Researcher: The surface this nanobody covers, on an IS200/IS605 family transposase, is a stretch of strand with helices alongside it.

The target sequence is MRQNFTQLYVHLVWATWDRSPLITLDIQEPLYNVMVYECQQMGCHVIAIGGIEDHVHLLVGFPATVAIASLVQQIKGSSSHSVAYQIKPNTFFKWQGGYAALTVNSQDLNSVATYIQHQADHHHKQTHVLSWELP

The starting nanobody is EVQLVESGGGVVQPGGSLRLSCAASGFTFSDYYMYWYRQAAGIERELIASIDTDGDPLYVDSVKGRFTISRDNSENTMYLQMNSLRAEDTGLYYCAALNSGRGSRGPNLYWGQGTLVTVSS

Predicted complex (target, then binder):
Amino acid sequence: MRQNFTQLYVHLVWATWDRSPLITLDIQEPLYNVMVYECQQMGCHVIAIGGIEDHVHLLVGFPATVAIASLVQQIKGSSSHSVAYQIKPNTFFKWQGGYAALTVNSQDLNSVATYIQHQADHHHKQTHVLSWELP
Amino acid sequence: EVQLVESGGGVVQPGGSLRLSCAASGFTFSDYYMYWYRQAAGIERELIASIDTDGDPLYVDSVKGRFTISRDNSENTMYLQMNSLRAEDTGLYYCAALNSGRGSRGPNLYWGQGTLVTVSS
Repeated sequence: MRQNFTQLYVHLVWATWDRSPLITLDIQEPLYNVMVYECQQMGCHVIAIGGIEDHVHLLVGFPATVAIASLVQQIKGSSSHSVAYQIKPNTFFKWQGGYAALTVNSQDLNSVATYIQHQADHHHKQTHVLSWELP
Repeated sequence: EVQLVESGGGVVQPGGSLRLSCAASGFTFSDYYMYWYRQAAGIERELIASIDTDGDPLYVDSVKGRFTISRDNSENTMYLQMNSLRAEDTGLYYCAALNSGRGSRGPNLYWGQGTLVTVSS
């Protein structure tokens, strides 16, 4: 069988429970490590990850065999478990149900990646792009 | 303790070639995504290529077909082969590393100091 050519990119966004500022500086780095790990295990290519205390942005390239709902479920489940049992036990941490998934054109990869990398700056300056955020 | 050191930048004529290297230390290199970014004067850093832990590359449209990213895990080094260089490729080229290893502490996007590439006629 001939190999397929795909350029499939998605911008994913989800929030902490009740938009509470649960992603503190001491858990952000190991929390993101779990998310990057889960993406790699599912055959996705992480392009950018970022966020602030109450939500996460993730930009990935993904294979045609990956269901986006399954990817998000795995990332959210594994990461919340890691916070509860490894990163900061005895601290309330829970994701809000739901997520946003937005297709990304290959021509926009840089602008979306840059946006994700500077999330705190965008929210502070009120320059965030509403179509790239949770409704 | 994490160090990323770029080298191989220089001055080249349009249509020429350069090979950049990013030597890494202070972490398990094979567990990291590696990235090349560039920064032209007056603009933000932009992603140009990445390579995952399996060696699978990703390129932005402006460099596809001209640039090749690769990694050598035995030498803890990532490379960028740049061919058919154009004036708009001029800039400071940074390598970056993102941890994808399970159980690692501190999965940060680490940056090198950059190596300058100038494409001038």

How do they meet?

Modeller: All structures and effects here are predictions, and real binding may differ. Numbering runs sequentially along each chain. Binder Y33, Y35, S50, D52 and L58 gather around target strand residues H45, V46 and I47. CDR3 lies along the target helix bearing E29, N33 and Y37, while the framework reaches target S106 to Q117.

Researcher: Is S50K+N99Q+G106K an upgrade or a downgrade for binding?

Modeller: A large predicted downgrade, with no reliable pose. Binder S50 normally hydrogen-bonds to target H45, and N99 rests against target N33. Lysine may be too long for position 50, though any of the changes could be responsible.

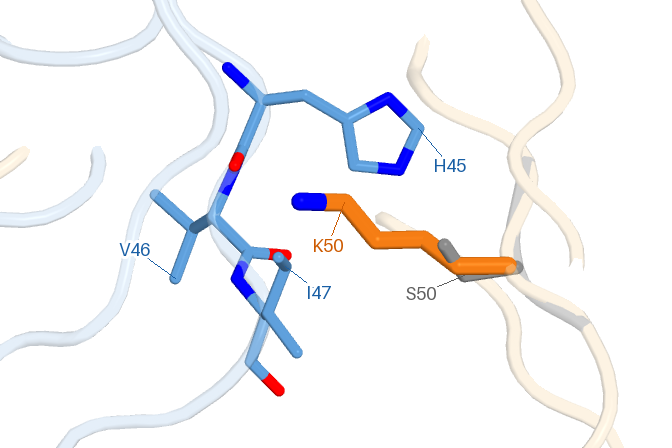
S50K is overlaid on the earlier pose, with the old side chain gray, the new orange, and target H45, V46 and I47 blue. Only one of the repeated predictions is pictured each time, with dashes for its possible hydrogen bonds; the text goes by what most predictions agree on, which may be fewer bonds.

Researcher: Characterise the binding outcome of D52Q+T53S+S100R.

Modeller: Binding is predicted to be greatly impaired. Binder 53 loses its hydrogen bond to target Q40, but R100 supplies another, and Q52 bonds to the target C44 backbone. These contacts don't explain the drop.

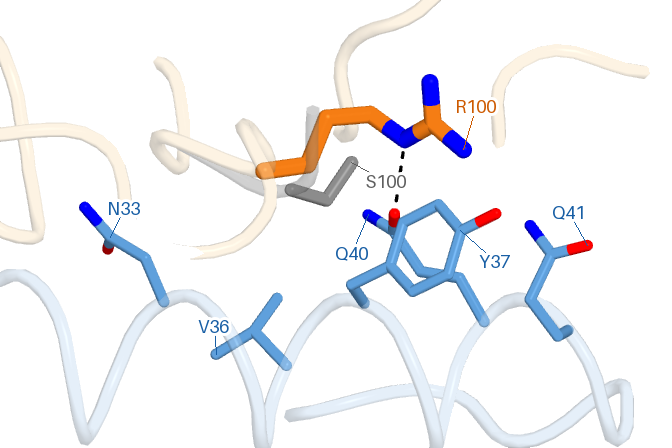
S100R is shown with target V36, Y37 and Q40.

Researcher: Does the nanobody bind better with Y33H+S50H+D52S?

Modeller: No, it is expected to bind far worse, and its placement becomes uncertain. All three original residues contact target H45, so replacing them together probably disrupts the fit around that ring.

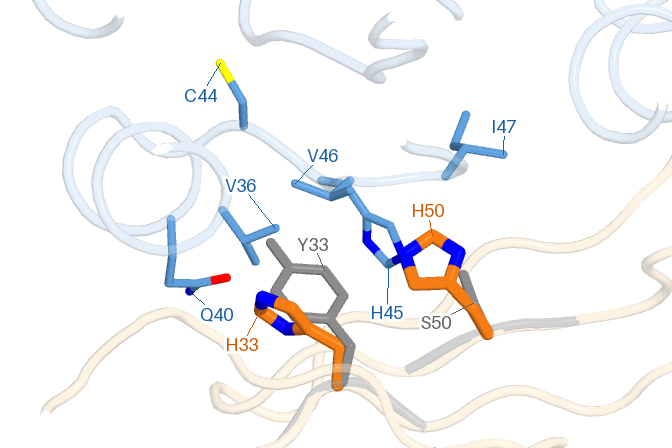
Y33H and S50H are overlaid on the earlier pose near target C44, H45 and V46.

Researcher: Is Y33L+T53L+N99Y going to bind worse?

Modeller: No, better in the prediction, so it becomes the working design. Of the old tyrosine's contacts, binder L33 keeps only target V46. L53 lies against target Q40 instead of hydrogen-bonding, and Y99 stays on target N33. Nonpolar packing may compensate for the lost bonds, but no single change can be credited.

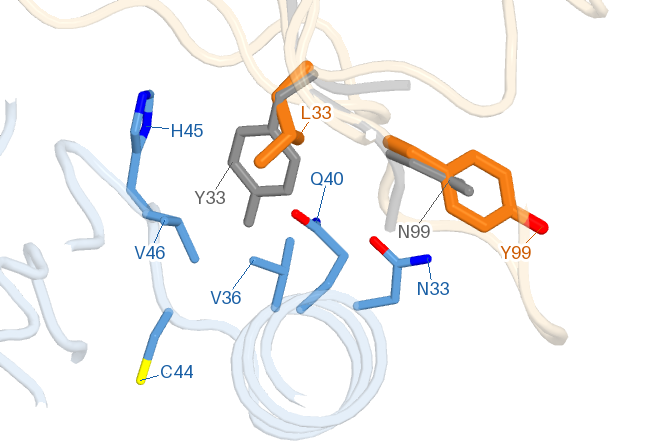
Y33L and N99Y appear with target N33, V36 and V46.

Researcher: On that design, is D52S+G103L+R105Y an upgrade or a downgrade?

Modeller: A predicted downgrade. Binder Y105 reaches target I87 and the Q86 backbone, while L103 hardly engages. The shorter S52 largely lets go of target H45, which may outweigh those gains.

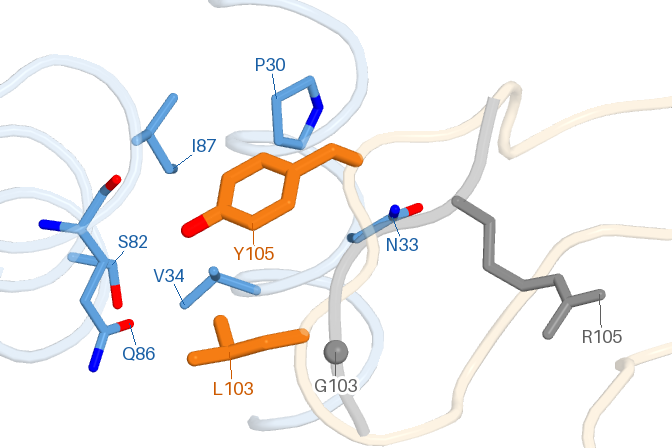
R105Y and G103L appear with target V34, Q86 and I87.

Researcher: What happens to binding with D52S+L58F?

Modeller: It is predicted to fall sharply. Binder S52 again only grazes target H45, and F58 keeps target Y9 and I47 but trades H45 for target L109. Loosening two contacts with the histidine plausibly hurts.

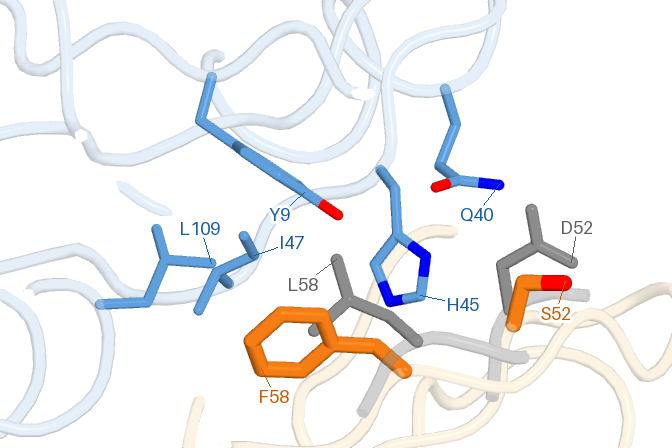
L58F and D52S are shown with target Y9, H45, I47 and L109.

Researcher: Does I51D+P57D improve binding?

Modeller: No, modelled binding is far worse, without a dependable pose. Both original residues merely brush target H45, so the aspartates may instead disturb the shape of CDR2.

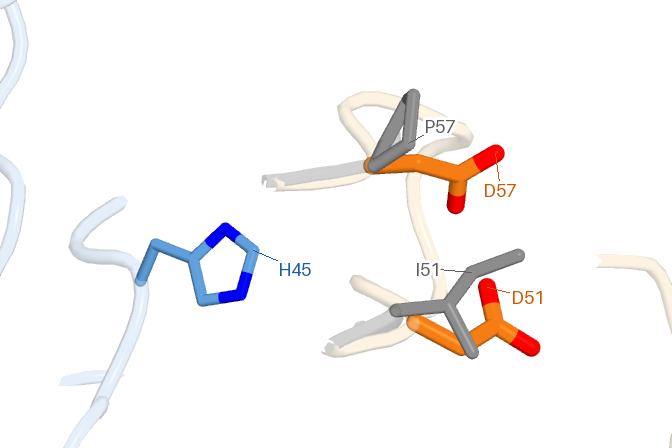
P57D and I51D appear with target H45.

Researcher: Will Y99F+R102K+R105Y bind worse?

Modeller: Yes, it is predicted to. Binder F99 keeps target N33, K102 keeps target Y37, and position 105 remains peripheral. Such similar contacts leave the decline unexplained.

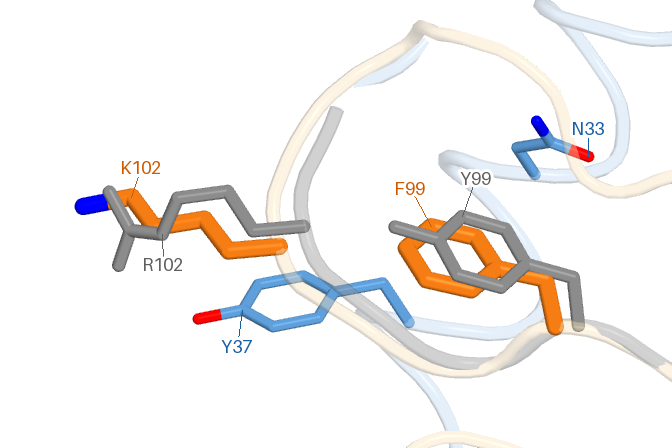
Y99F and R102K are shown with target N33 and Y37.

Researcher: Is Y35I+P107Y a step up or down?

Modeller: A long step down in predicted binding, with no settled pose. Isoleucine cannot reproduce binder Y35's hydrogen bond to the target V46 backbone. Tyrosine also adds bulk where P107 only skims target E29.

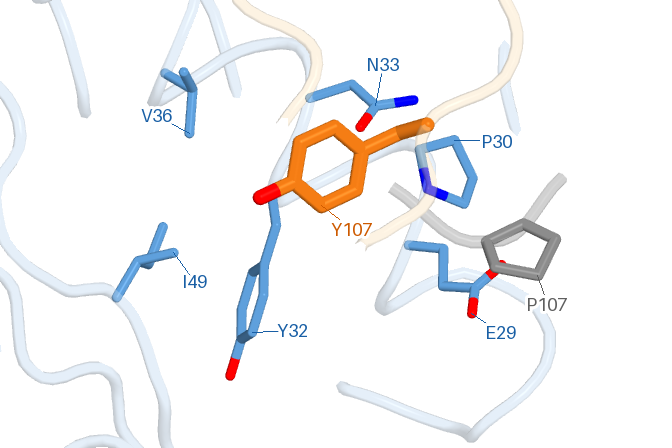
P107Y is overlaid on the earlier pose near target E29, Y32 and N33.

Researcher: Describe the outcome of D52E+Y99F+G101A.

Modeller: Severely impaired binding is expected, and the pose is uncertain. Binder D52 sits against target H45, and glutamate keeps its charge but may reach too far. The changes near target N33 and Y37 could also contribute.

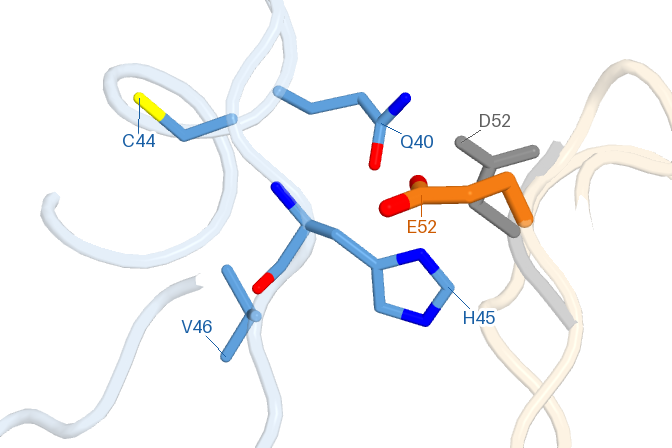
D52E is overlaid on the earlier pose near target Q40, C44 and H45.

Researcher: Is binding better with Y35M+Y99V+G106R?

Modeller: No, it is computed to be far worse, with no convincing placement. This mutant also removes the binder Y35 hydroxyl that bonds to target V46. Valine offers target N33 less surface, and arginine may crowd the loop near target E29.

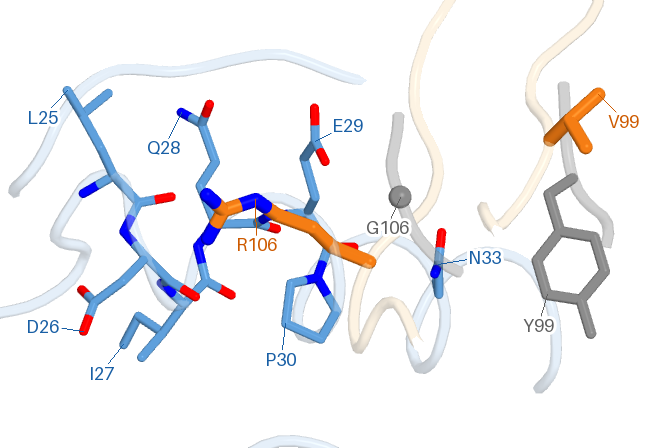
G106R and Y99V are overlaid on the earlier pose near target E29, P30 and N33.

Researcher: Is L53E+L58V going to weaken binding?

Modeller: Yes, greatly in the prediction, leaving the pose unresolved. Binder L58 spans target Y9, H45 and I47, which valine may be too short to do. Glutamate puts charge where L53 meets target Q40.

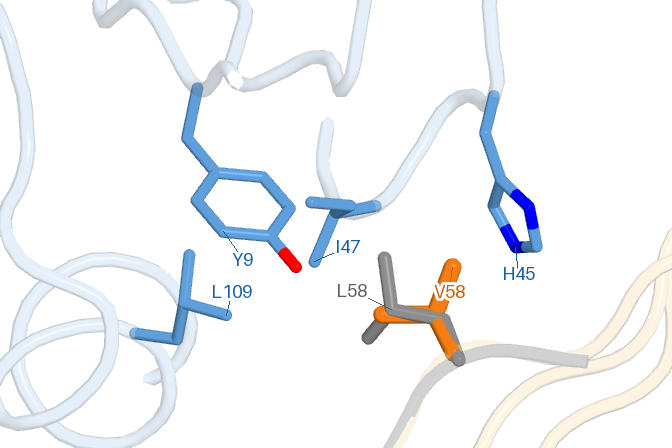
L58V is overlaid on the earlier pose near target Y9, H45 and I47.

Researcher: Upgrade or downgrade for L58D+L109F?

Modeller: A large expected downgrade, with no trustworthy pose. Binder L109 scarcely reaches target Q117, so the likelier problem is a charge replacing L58's nonpolar contact with target Y9 and I47.

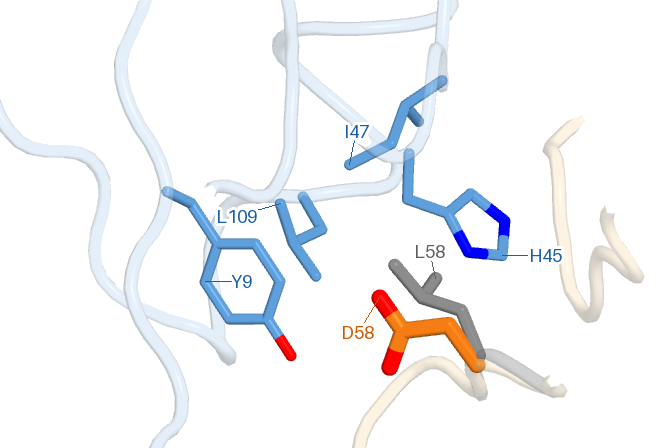
L58D is overlaid on the earlier pose beside target Y9, H45 and I47.

Researcher: How does S50Q+G103H+L109E affect binding?

Modeller: Predicted binding is badly impaired, and the nanobody cannot be placed reliably. Binder G103 and L109 are marginal contacts, whereas S50 bonds to target H45. Like lysine and histidine, glutamine may need more room than position 50 offers.

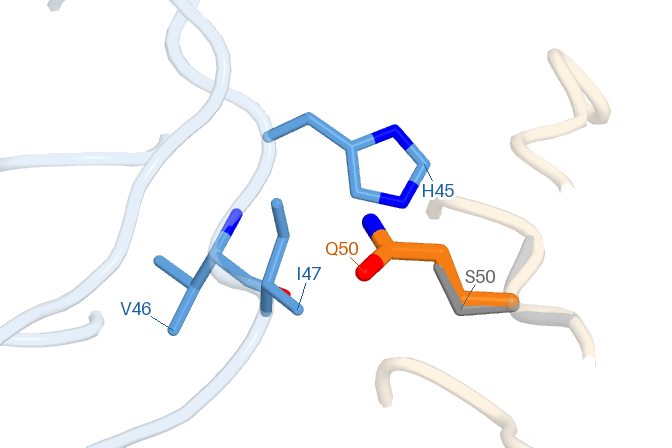
S50Q is overlaid on the earlier pose near target H45, V46 and I47.

Researcher: Does D52M+L58Y+Y99P bind better?

Modeller: No, far worse as modelled, with no clear pose. Binder D52 and L58 both touch target H45, and larger replacements may crowd it. Proline could also distort CDR3 beside target N33.

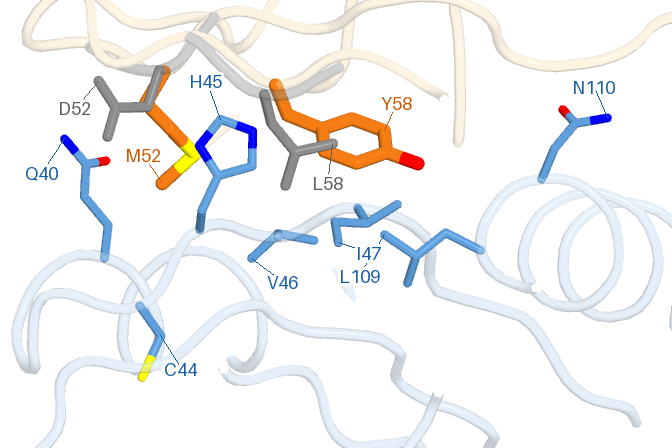
L58Y and D52M appear with target C44, H45 and I47.

Researcher: Will D56N+N108S bind worse?

Modeller: No, it is predicted to bind better and becomes the working design. Binder N108 only grazes the helix in the preceding design, whereas S108 hydrogen-bonds to target E29 and N33, with its backbone also bonding to E29. N56 stays marginal at target H45. Elsewhere, a bond to target Q117 appears, one to N110 disappears, binder Y35 leaves target I47, and binder S50 replaces D52 in packing against H45. Serine's bonds are a plausible cause, though neither change is isolated.

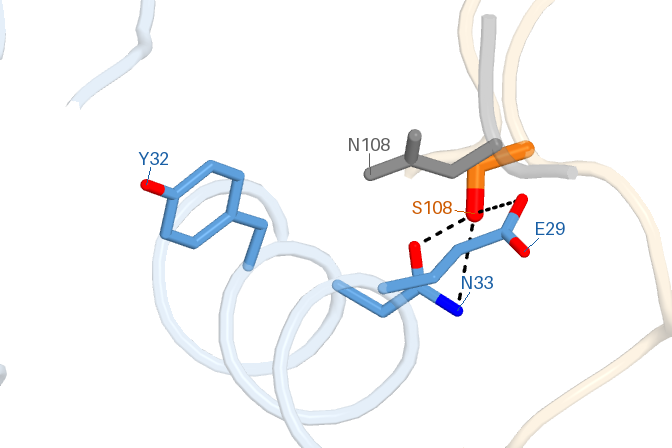
N108S is shown with target E29, Y32 and N33.

Researcher: From there, is D52N+N56D+S100A an upgrade or a downgrade?

Modeller: A predicted upgrade, and the new working design. Three glancing contacts tighten. Binder N52 lies against target Q40 and H45, and its amide, a donor that aspartate lacks, can account for a new hydrogen bond to the target C44 backbone. The restored D56 bonds to H45, and A100 meets Q40. Together these apparently outweigh losing the recently gained Q117 bond and S50 packing.

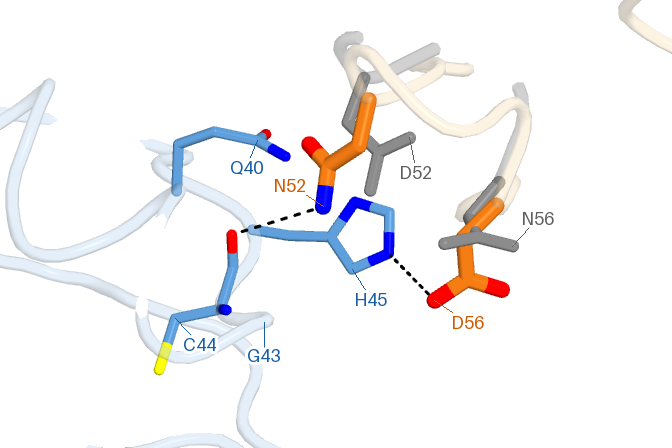
D52N and N56D appear with target Q40, C44 and H45.

Researcher: Characterise the outcome of L58Y+P107R.

Modeller: Greatly impaired binding is predicted, without a credible pose. Tyrosine may be too bulky for binder L58's place among target Y9, H45 and I47. Losing P107, only lightly in contact with target E29, may also loosen CDR3.

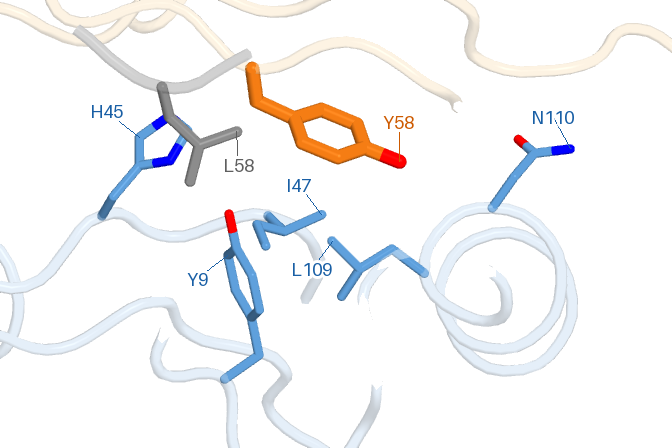
L58Y is shown with target Y9, H45 and I47.

Researcher: Which design is best overall?

Modeller: The one carrying Y33L+D52N+T53L+N99Y+S100A+N108S. It is predicted to bind far better than the start, with a confidently modelled interface.

Its sequence is EVQLVESGGGVVQPGGSLRLSCAASGFTFSDYLMYWYRQAAGIERELIASINLDGDPLYVDSVKGRFTISRDNSENTMYLQMNSLRAEDTGLYYCAALYAGRGSRGPSLYWGQGTLVTVSS

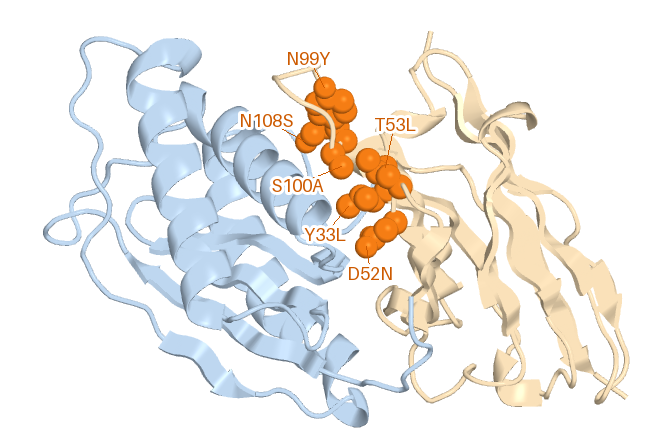
The final complex shows the target pale blue, the binder pale orange, and side chains differing from the start as orange spheres.

Researcher: What does this target want from a binder?

Modeller: The predictions favor compact polar side chains around target H45, supplied by binder S50, N52 and D56. They favor leucine at 58 against target Y9 and I47, with binder Y35 bonding to the target V46 backbone and L33 alongside. Along the helix, binder L53 and A100 cover target Q40, R102 rests on target Y37, and the small hydroxyl of S108 engages target E29 and N33. Framework L47 and D61 bond to target N110 and S106, while binder L98 and L109 meet target W132.

They disfavor mutants that enlarge binder 50, shorten or lengthen 52, replace Y35 or L58, or put aspartates at 51 and 57. Since every mutant combines changes, each of these preferences is an inference.